# Mutational analysis of a minibinder against an AAA+ ATPase domain-containing protein

The target was an AAA+ ATPase domain-containing protein from Bacteroidota.

Target sequence: MAKILGVQQFLSSKKKSMDFEGAWYDLLGRPALKGSWIIWGASGSGKTSFACRLCKYLTNFGRVAYNSLEEGDSLSLQRSFEDVNMMEVSGKLVLLDQMPMEELSEKLTMRKSWDIVLIDSIQYTGMNYTQYKRLRQKHPGKLFVFISHAKGSNPDGKVAEKVMYDSGCKIYVEGFRADAKSRYLDKGQEHKPFVIWEERASLYWGDQLYKSNMEE

Starting binder sequence: QPSYRILSARPFELAGKQYLLIFYQIARGRKRFSLYRYNAEKDRWMYLADGSDAAAILRALERYERRQ

Co-folded model of the target and the binder:
């Protein structure tokens, strides 16, 4: 049943937000600890490295599960976790080896469930948009971070594009740089892309390295 | 056996905040840095960044702090 709130009740309620710092604040501001985000980029863009760093950073704010739907428990993913020394956050992060989305949704109802779930990749979820909305509605206090393939500058496929429009943080990775459109920027905040690998991103972007293409 | 070994830990202060730069070796002998900030309210170190180049990490931090 939908919740009905008076204006005073609504305005007096406290909303959880994450006090991001540094390059994370510059990219995304102070996001709510709920809803959906999407990260997309081509193979070789730095997308997985960015997602792993974001995953590690998000452990500052809650318990995290990384659902590796596409690759599973793979050598490539293991090396990506090693590159960011994911052992430093082992008590706040678990890897899910290709957990089906229905099983994940059931586990998210449990008392010891995760606050934040990364899903790699949305193309392997088997969900249509109606099923995605139901997942969100069933778990309104959870943050879902979808990782997606790209087609050109957009997420690949109709479902991924619709999820992008529904997402509070829309993150495009290209040339070892993450750019974003975030609903959570502070008024007057200077928004800047996140540099994943300075040397390679500088070669790729040149003088455009710190100029956002998604938000002004 | 642990998958990593700490080689050095360098505390420092910038803009009135306490930071910790950890230099460590991970699997296959790779050497990396992690940057943390102390959160006094939560009494814990908050992970901020990592990489293979300490100078790059510190430059990014200094750029952020100058704008605050």
């Amino acid at each position: 049943m939908a919740k009905i709130l008076g204006v005073q009740q609504f305005l007096s309620s406290k909303k959880k937000s994450m006090d991001f710092e540094g390059a994370w604040y510059d990219l995304l501001g102070r996001p709510a600890l709920k809803g959906s985000w999407i990260i997309w980029g081509a193979s070789g863009s730095g997308k997985t490295s960015f997602a792993c760093r974001l995953c590690k950073y998000l452990t500052n704010f809650g318990r995290v599960a990384y659902n590796s739907l596409e690759e599973g428990d793979s050598l490539s993913l293991q090396r990506s976790f090693e590159d960011v020394n994911m052992m430093e956050v082992s008590g706040k992060l678990v890897l899910l080896d290709q957990m089906p989305m229905e099983e994940l949704s059931e586990k998210l109802t449990m008392r010891k469930s995760w606050d934040i779930v990364l899903i790699d990749s949305i193309q392997y979820t088997g969900m249509n948009y109606t099923q995605y909305k139901r997942l969100r509605q069933k778990h309104p206090g959870k943050l879902f971070v979808f990782i997606s393939h790209a087609k050109g500058s957009n997420p690949d496929g109709k479902v991924a594009e619709k999820v992008m429009y529904d997402s509070g943080c829309k993150i495009y990775v290209e040339g070892f740089r993450a750019d974003a459109k975030s609903r959570y920027l502070d008024k007057g905040q200077e928004h800047k892309p996140f540099v994943i690998w300075e040397e390679r991103a500088s070669l790729y972007w040149g003088d455009q390295l710190y100029k956002s293409n998604m938000e002004e | 056996q642990p998958s990593y070994r700490i080689l050095s830990a360098r505390p420092f202060e910038l803009a009135g905040k306490q930071y910790l730069l950890i230099f460590y070796q991970i699997a296959r002998g790779r050497k990396r840095f992690s940057l943390y900030r102390y959160n006094a309210e939560k009494d814990r170190w908050m992970y901020l960044a990592d990489g293979s180049d300490a100078a790059a990490i510190l430059r990014a931090l200094e750029r952020y702090e100058r704008r605050q």

All structures were computed, and every effect on binding is a prediction drawn from them rather than a measurement.

## 1. Ser34Arg + Met46Asn

The starting design served as the first reference. Ser34, in its third strand, hydrogen-bonded to target Glu88, while Met46, in its fourth, rested against target Asn60. Ser34Arg + Met46Asn was predicted to weaken binding severely. The mutant could not be placed reliably on the target. Crowding by the long arginine or loss of the methionine packing may have been responsible, but the two effects could not be separated.

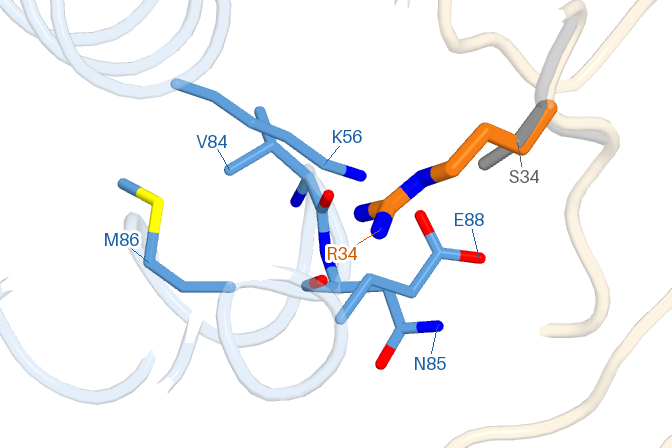
Ser34Arg overlaid on the reference pose, with the old side chain in gray, the new one in orange, and target Lys56, Val84, Asn85, Met86 and Glu88 in blue. Here and below, any dashes link polar atoms that lie close in one sampled model; the description keeps to bonds found in a majority of the models.

## 2. Arg67Glu

Arg67, in the binder's helix, formed a salt bridge with target Asp26 and lay near the positively charged target Lys192. According to the model, Arg67Glu likely diminished binding. No dependable complex emerged. Charge reversal presumably replaced attraction to Asp26 with repulsion, outweighing any benefit near the lysine.

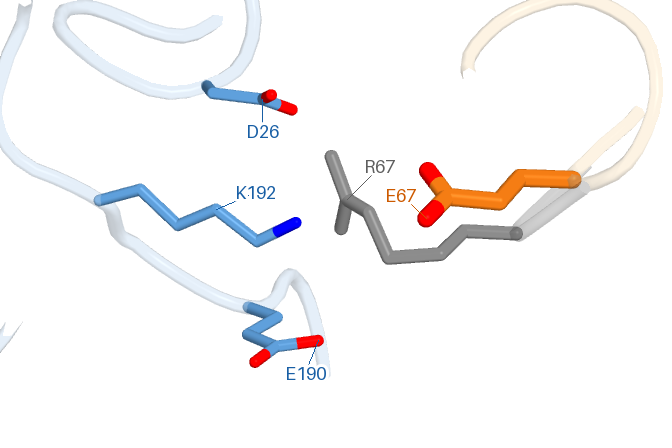
Arg67Glu with target Asp26, Glu190 and Lys192.

## 3. Arg37Glu + Arg63Phe

Binder Arg37, in the third strand, lay against target Glu21 in a salt bridge, and Arg63, in the helix, hydrogen-bonded to target Tyr210. With Arg37Glu + Arg63Phe, the binder's predicted hold on the target loosened greatly. The bound geometry was uncertain. A carboxylate facing Glu21 was a plausible cause, although phenylalanine's inability to keep the hydrogen bond may also have mattered.

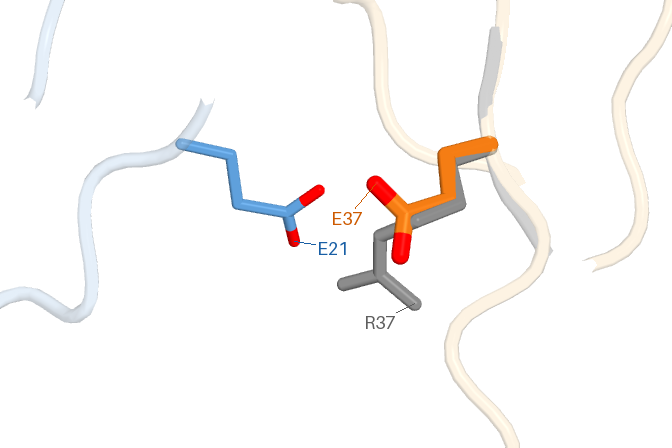
Arg37Glu overlaid on the reference pose, beside target Glu21.

## 4. Tyr47Ile

Tyr47, in the binder's fourth strand, packed against target Lys56 and Tyr57 and made a backbone hydrogen bond to target Asn60. The Tyr47Ile form was predicted to grip the target less tightly. Its position could not be assigned with confidence, but a short, branched side chain would probably cover this helical surface less well than a broad ring.

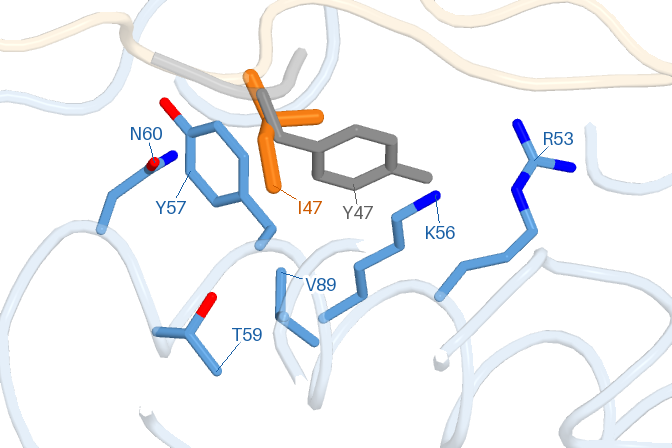
Tyr47Ile among target Arg53, Lys56, Tyr57, Thr59, Asn60 and Val89.

## 5. Arg32Glu

Binder Arg32, in the third strand, hydrogen-bonded to the backbone of target Asp83 while sitting close to the like charge of target Arg53. Arg32Glu weakened computed binding, and the model settled on no reliable arrangement. Although glutamate might attract Arg53, it cannot donate that hydrogen bond and may have been repelled by Asp83.

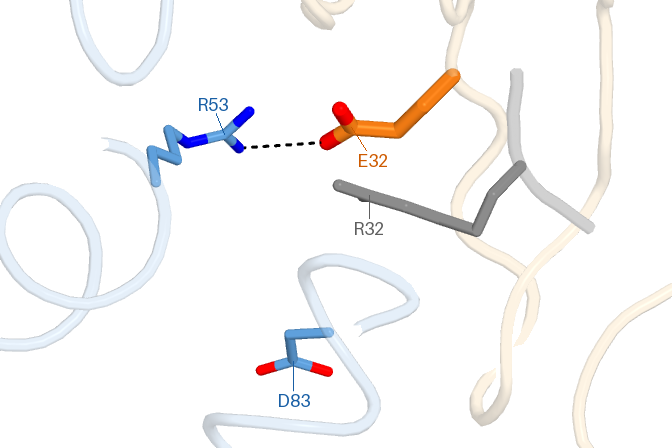
Arg32Glu with target Arg53 and Asp83.

## 6. Asn39Arg + Tyr64Phe

Binder Asn39, in the third strand, had no consistent partner, whereas Tyr64, in the helix, touched target Glu21, Gly22 and Tyr25. The model indicated that Asn39Arg + Tyr64Phe likely enhanced binding, and this mutant became the reference. Arg39 reached the backbone of target Asn60 with a hydrogen bond, and Phe64 kept the tyrosine's packing. Among other shifts, binder Tyr4 exchanged contact with target Met87 for a hydrogen bond to target Glu88. The arginine's reach may have helped, but neither mutation was tested alone.

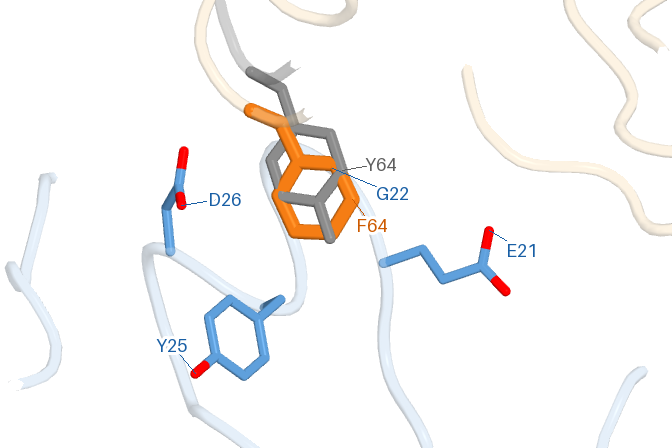
Tyr64Phe with target Glu21, Gly22, Tyr25 and Asp26.

## 7. Tyr47Leu

Binder Tyr47 still lay against target Lys56 and Tyr57, with its backbone bonded to target Asn60. With Tyr47Leu, the modelled hold on the target loosened. Leucine retained the backbone bond and the Lys56 contact but lost Tyr57, and binder Arg39 lost its bond to Asn60. Together with the isoleucine result, this suggested that hydrophobicity alone could not replace the ring's size and shape.

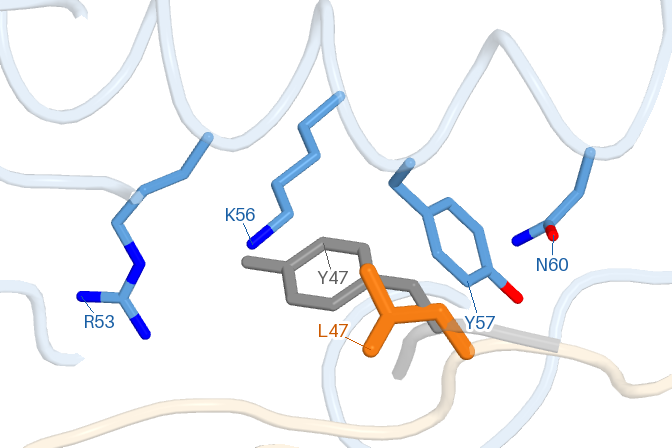
Tyr47Leu with target Arg53, Lys56, Tyr57 and Asn60.

## 8. Tyr36Glu

Tyr36, in the binder's third strand, hydrogen-bonded to target Glu88. The Tyr36Glu form was predicted to grip about as tightly as the reference and was not retained. Glu36 placed a like charge near Glu88, while binder Leu48 gained contact with target Tyr57. Either the original hydrogen bond contributed little or the new packing offset its loss; the contacts did not settle which.

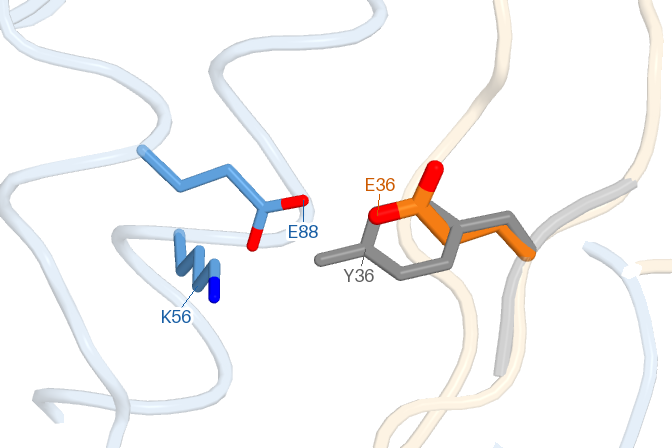
Tyr36Glu with target Lys56 and Glu88.

## 9. Asp50Trp

Binder Asp50, in the fourth strand, formed a salt bridge with target Arg53. Asp50Trp sharply weakened predicted binding and left no trustworthy bound structure. The mutation removed a charge pair, but the bulk of the indole ring may have been the greater difficulty in a confined site.

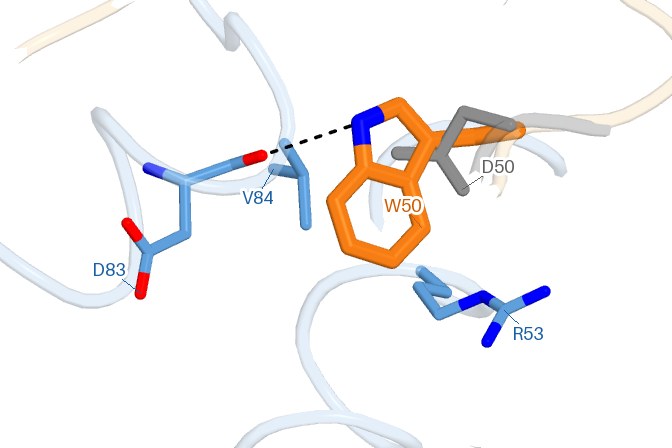
Asp50Trp with target Arg53, Asp83 and Val84.

## 10. Arg37Tyr

Binder Arg37 both packed against target Glu21 and paired with its charge. Judging from the model, Arg37Tyr likely diminished binding by a wide margin. The mutant had no well-defined placement. This single mutation showed the position to be sensitive in its own right, and both replacements tried there were consistent with a need for positive charge opposite Glu21.

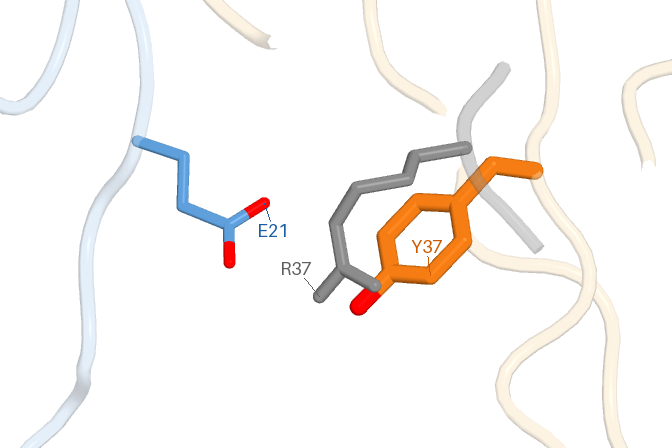
Arg37Tyr beside target Glu21.

## 11. Met46Phe

In the reference, binder Met46 touched target Glu21 and Asn60. With Met46Phe, the predicted hold on the target tightened, and the mutation was carried forward. Phe46 packed against target Asn60 and Phe61, while binder Arg39 traded its bond to Asn60 for a salt bridge with target Asp19. Contact between the aromatic rings probably contributed, perhaps aided by that charge pair.

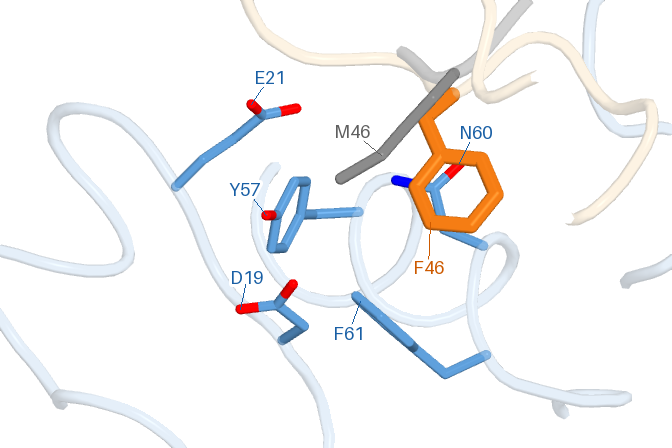
Met46Phe among target Asp19, Glu21, Tyr57, Asn60 and Phe61.

## 12. Arg44Asp

Binder Arg44, in the fourth strand, sat near target Lys92, an apparently repulsive pairing. The Arg44Asp form gripped the target less tightly in the model. Asp44 did form a salt bridge with Lys92, but binder Arg39 lost its bridges to target Asp19 and Glu21 and came near Lys92 itself. The local gain thus seemed to have been outweighed by disruption of a neighbour.

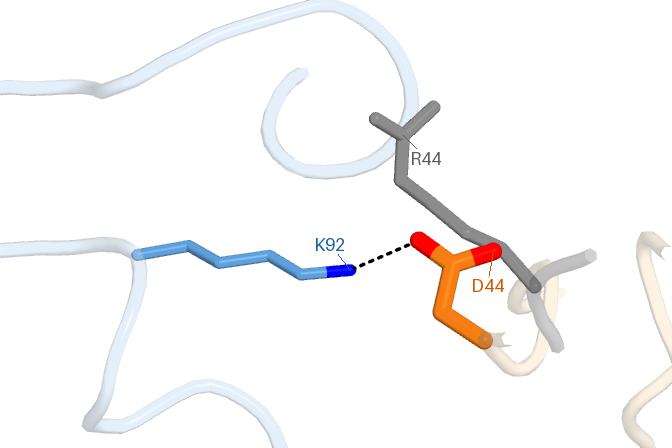
Arg44Asp beside target Lys92.

## 13. Arg67Met

Binder Arg67 remained paired with target Asp26 and close to target Lys192. Arg67Met was predicted to weaken binding. Methionine rested against target Glu190 but could not form the salt bridge. Since neutral and acidic replacements both fared worse, attraction to Asp26 appeared to matter more than repulsion from the lysine.

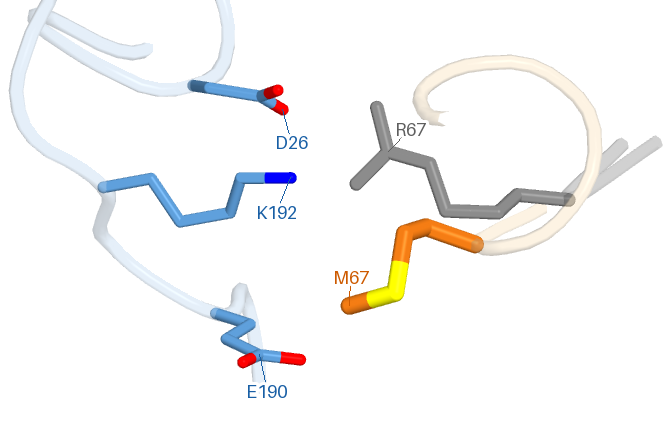
Arg67Met with target Asp26, Glu190 and Lys192.

## 14. Asp50Ser

Binder Asp50 still made its salt bridge with target Arg53. By the model's account, Asp50Ser likely enhanced binding, and the mutant became the reference. Ser50 made a backbone hydrogen bond to Arg53 and touched target Val84. Binder Arg32, no longer close to Arg53, formed a salt bridge with target Asp83, and binder Arg59 gained one with target Glu198. A small, neutral residue may have allowed the surrounding charges to pair more favorably.

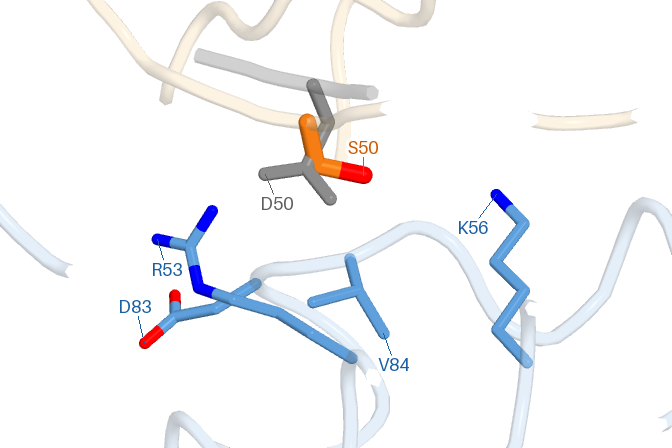
Asp50Ser with target Arg53, Lys56, Asp83 and Val84.

## 15. Ser50Trp

Binder Ser50 contacted target Val84 and, through a backbone hydrogen bond, target Arg53. With Ser50Trp, the computed hold on the target loosened greatly. Tryptophan pressed against target Arg53, Asp83 and Val84 and bonded to the Asp83 backbone. However, binder Leu48 lost its backbone hydrogen bond to target Trp24, and binder Arg37 its packing against target Glu21. Serine had no charge to lose, so displacement by the large ring offered the simplest explanation for both tryptophan mutants.

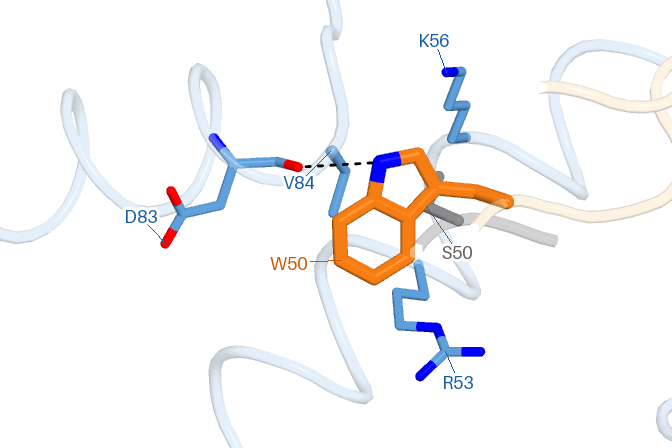
Ser50Trp with target Arg53, Lys56, Asp83 and Val84.

## 16. Ala49Leu

Ala49, in the binder's fourth strand, made no persistent contact with the target. The Ala49Leu form was predicted to grip more tightly and was retained. Leucine reached target Phe194, and this added hydrophobic packing probably accounted for the gain, despite the loss of a salt bridge between binder Arg67 and target Glu190.

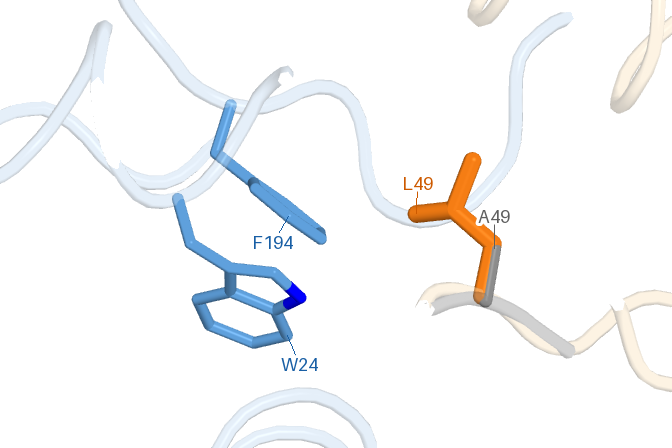
Ala49Leu with target Trp24 and Phe194.

## The final design and the target's preferences

The best design overall carried Asn39Arg + Met46Phe + Ala49Leu + Asp50Ser + Tyr64Phe. It was predicted to bind far better than the starting design, and its interface was modelled with confidence.

Final binder sequence: QPSYRILSARPFELAGKQYLLIFYQIARGRKRFSLYRYRAEKDRWFYLLSGSDAAAILRALERFERRQ

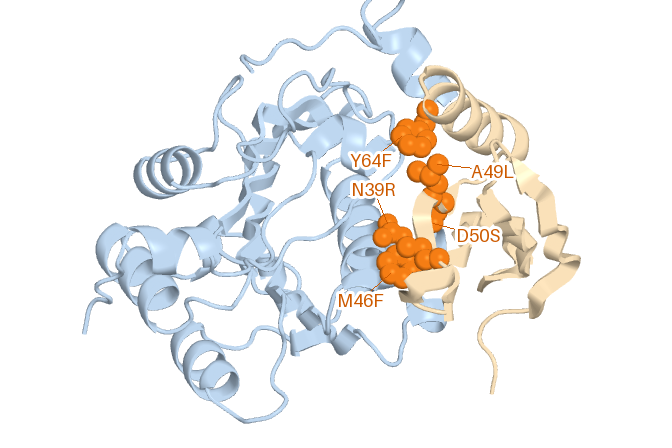
The final complex, with the target in pale blue, the binder in pale orange and the side chains that differ from the start as orange spheres.

The predictions favored a binder whose fourth strand matched side-chain size to each site. This meant phenylalanine at 46 against target Phe61, tyrosine at 47 across target Lys56 and Tyr57, leucine at 49 against target Phe194, and a small, neutral serine at 50 beside target Val84. Backbone hydrogen bonds from binder residues 47 and 48 to target Asn60 and Trp24 accompanied this packing.

Around that strand, the predictions favored binder arginines facing the target's acidic residues: Arg37 with Glu21, Arg32 with Asp83 and Arg67 with Asp26. Binder Arg39, paired with target Asp19 and Glu21, fitted the pattern, although its introduction was never separated from that of Phe64. Binder position 36 tolerated glutamate. The changes to avoid, on these predictions, were tryptophan at 50, aliphatic replacements at 47, loss of the arginines at 32, 37 or 67, aspartate at 44, and the combination Ser34Arg + Met46Asn. Replacing a binder arginine that sat near a like charge lowered predicted binding each time, so such residues are best judged together with their neighbours.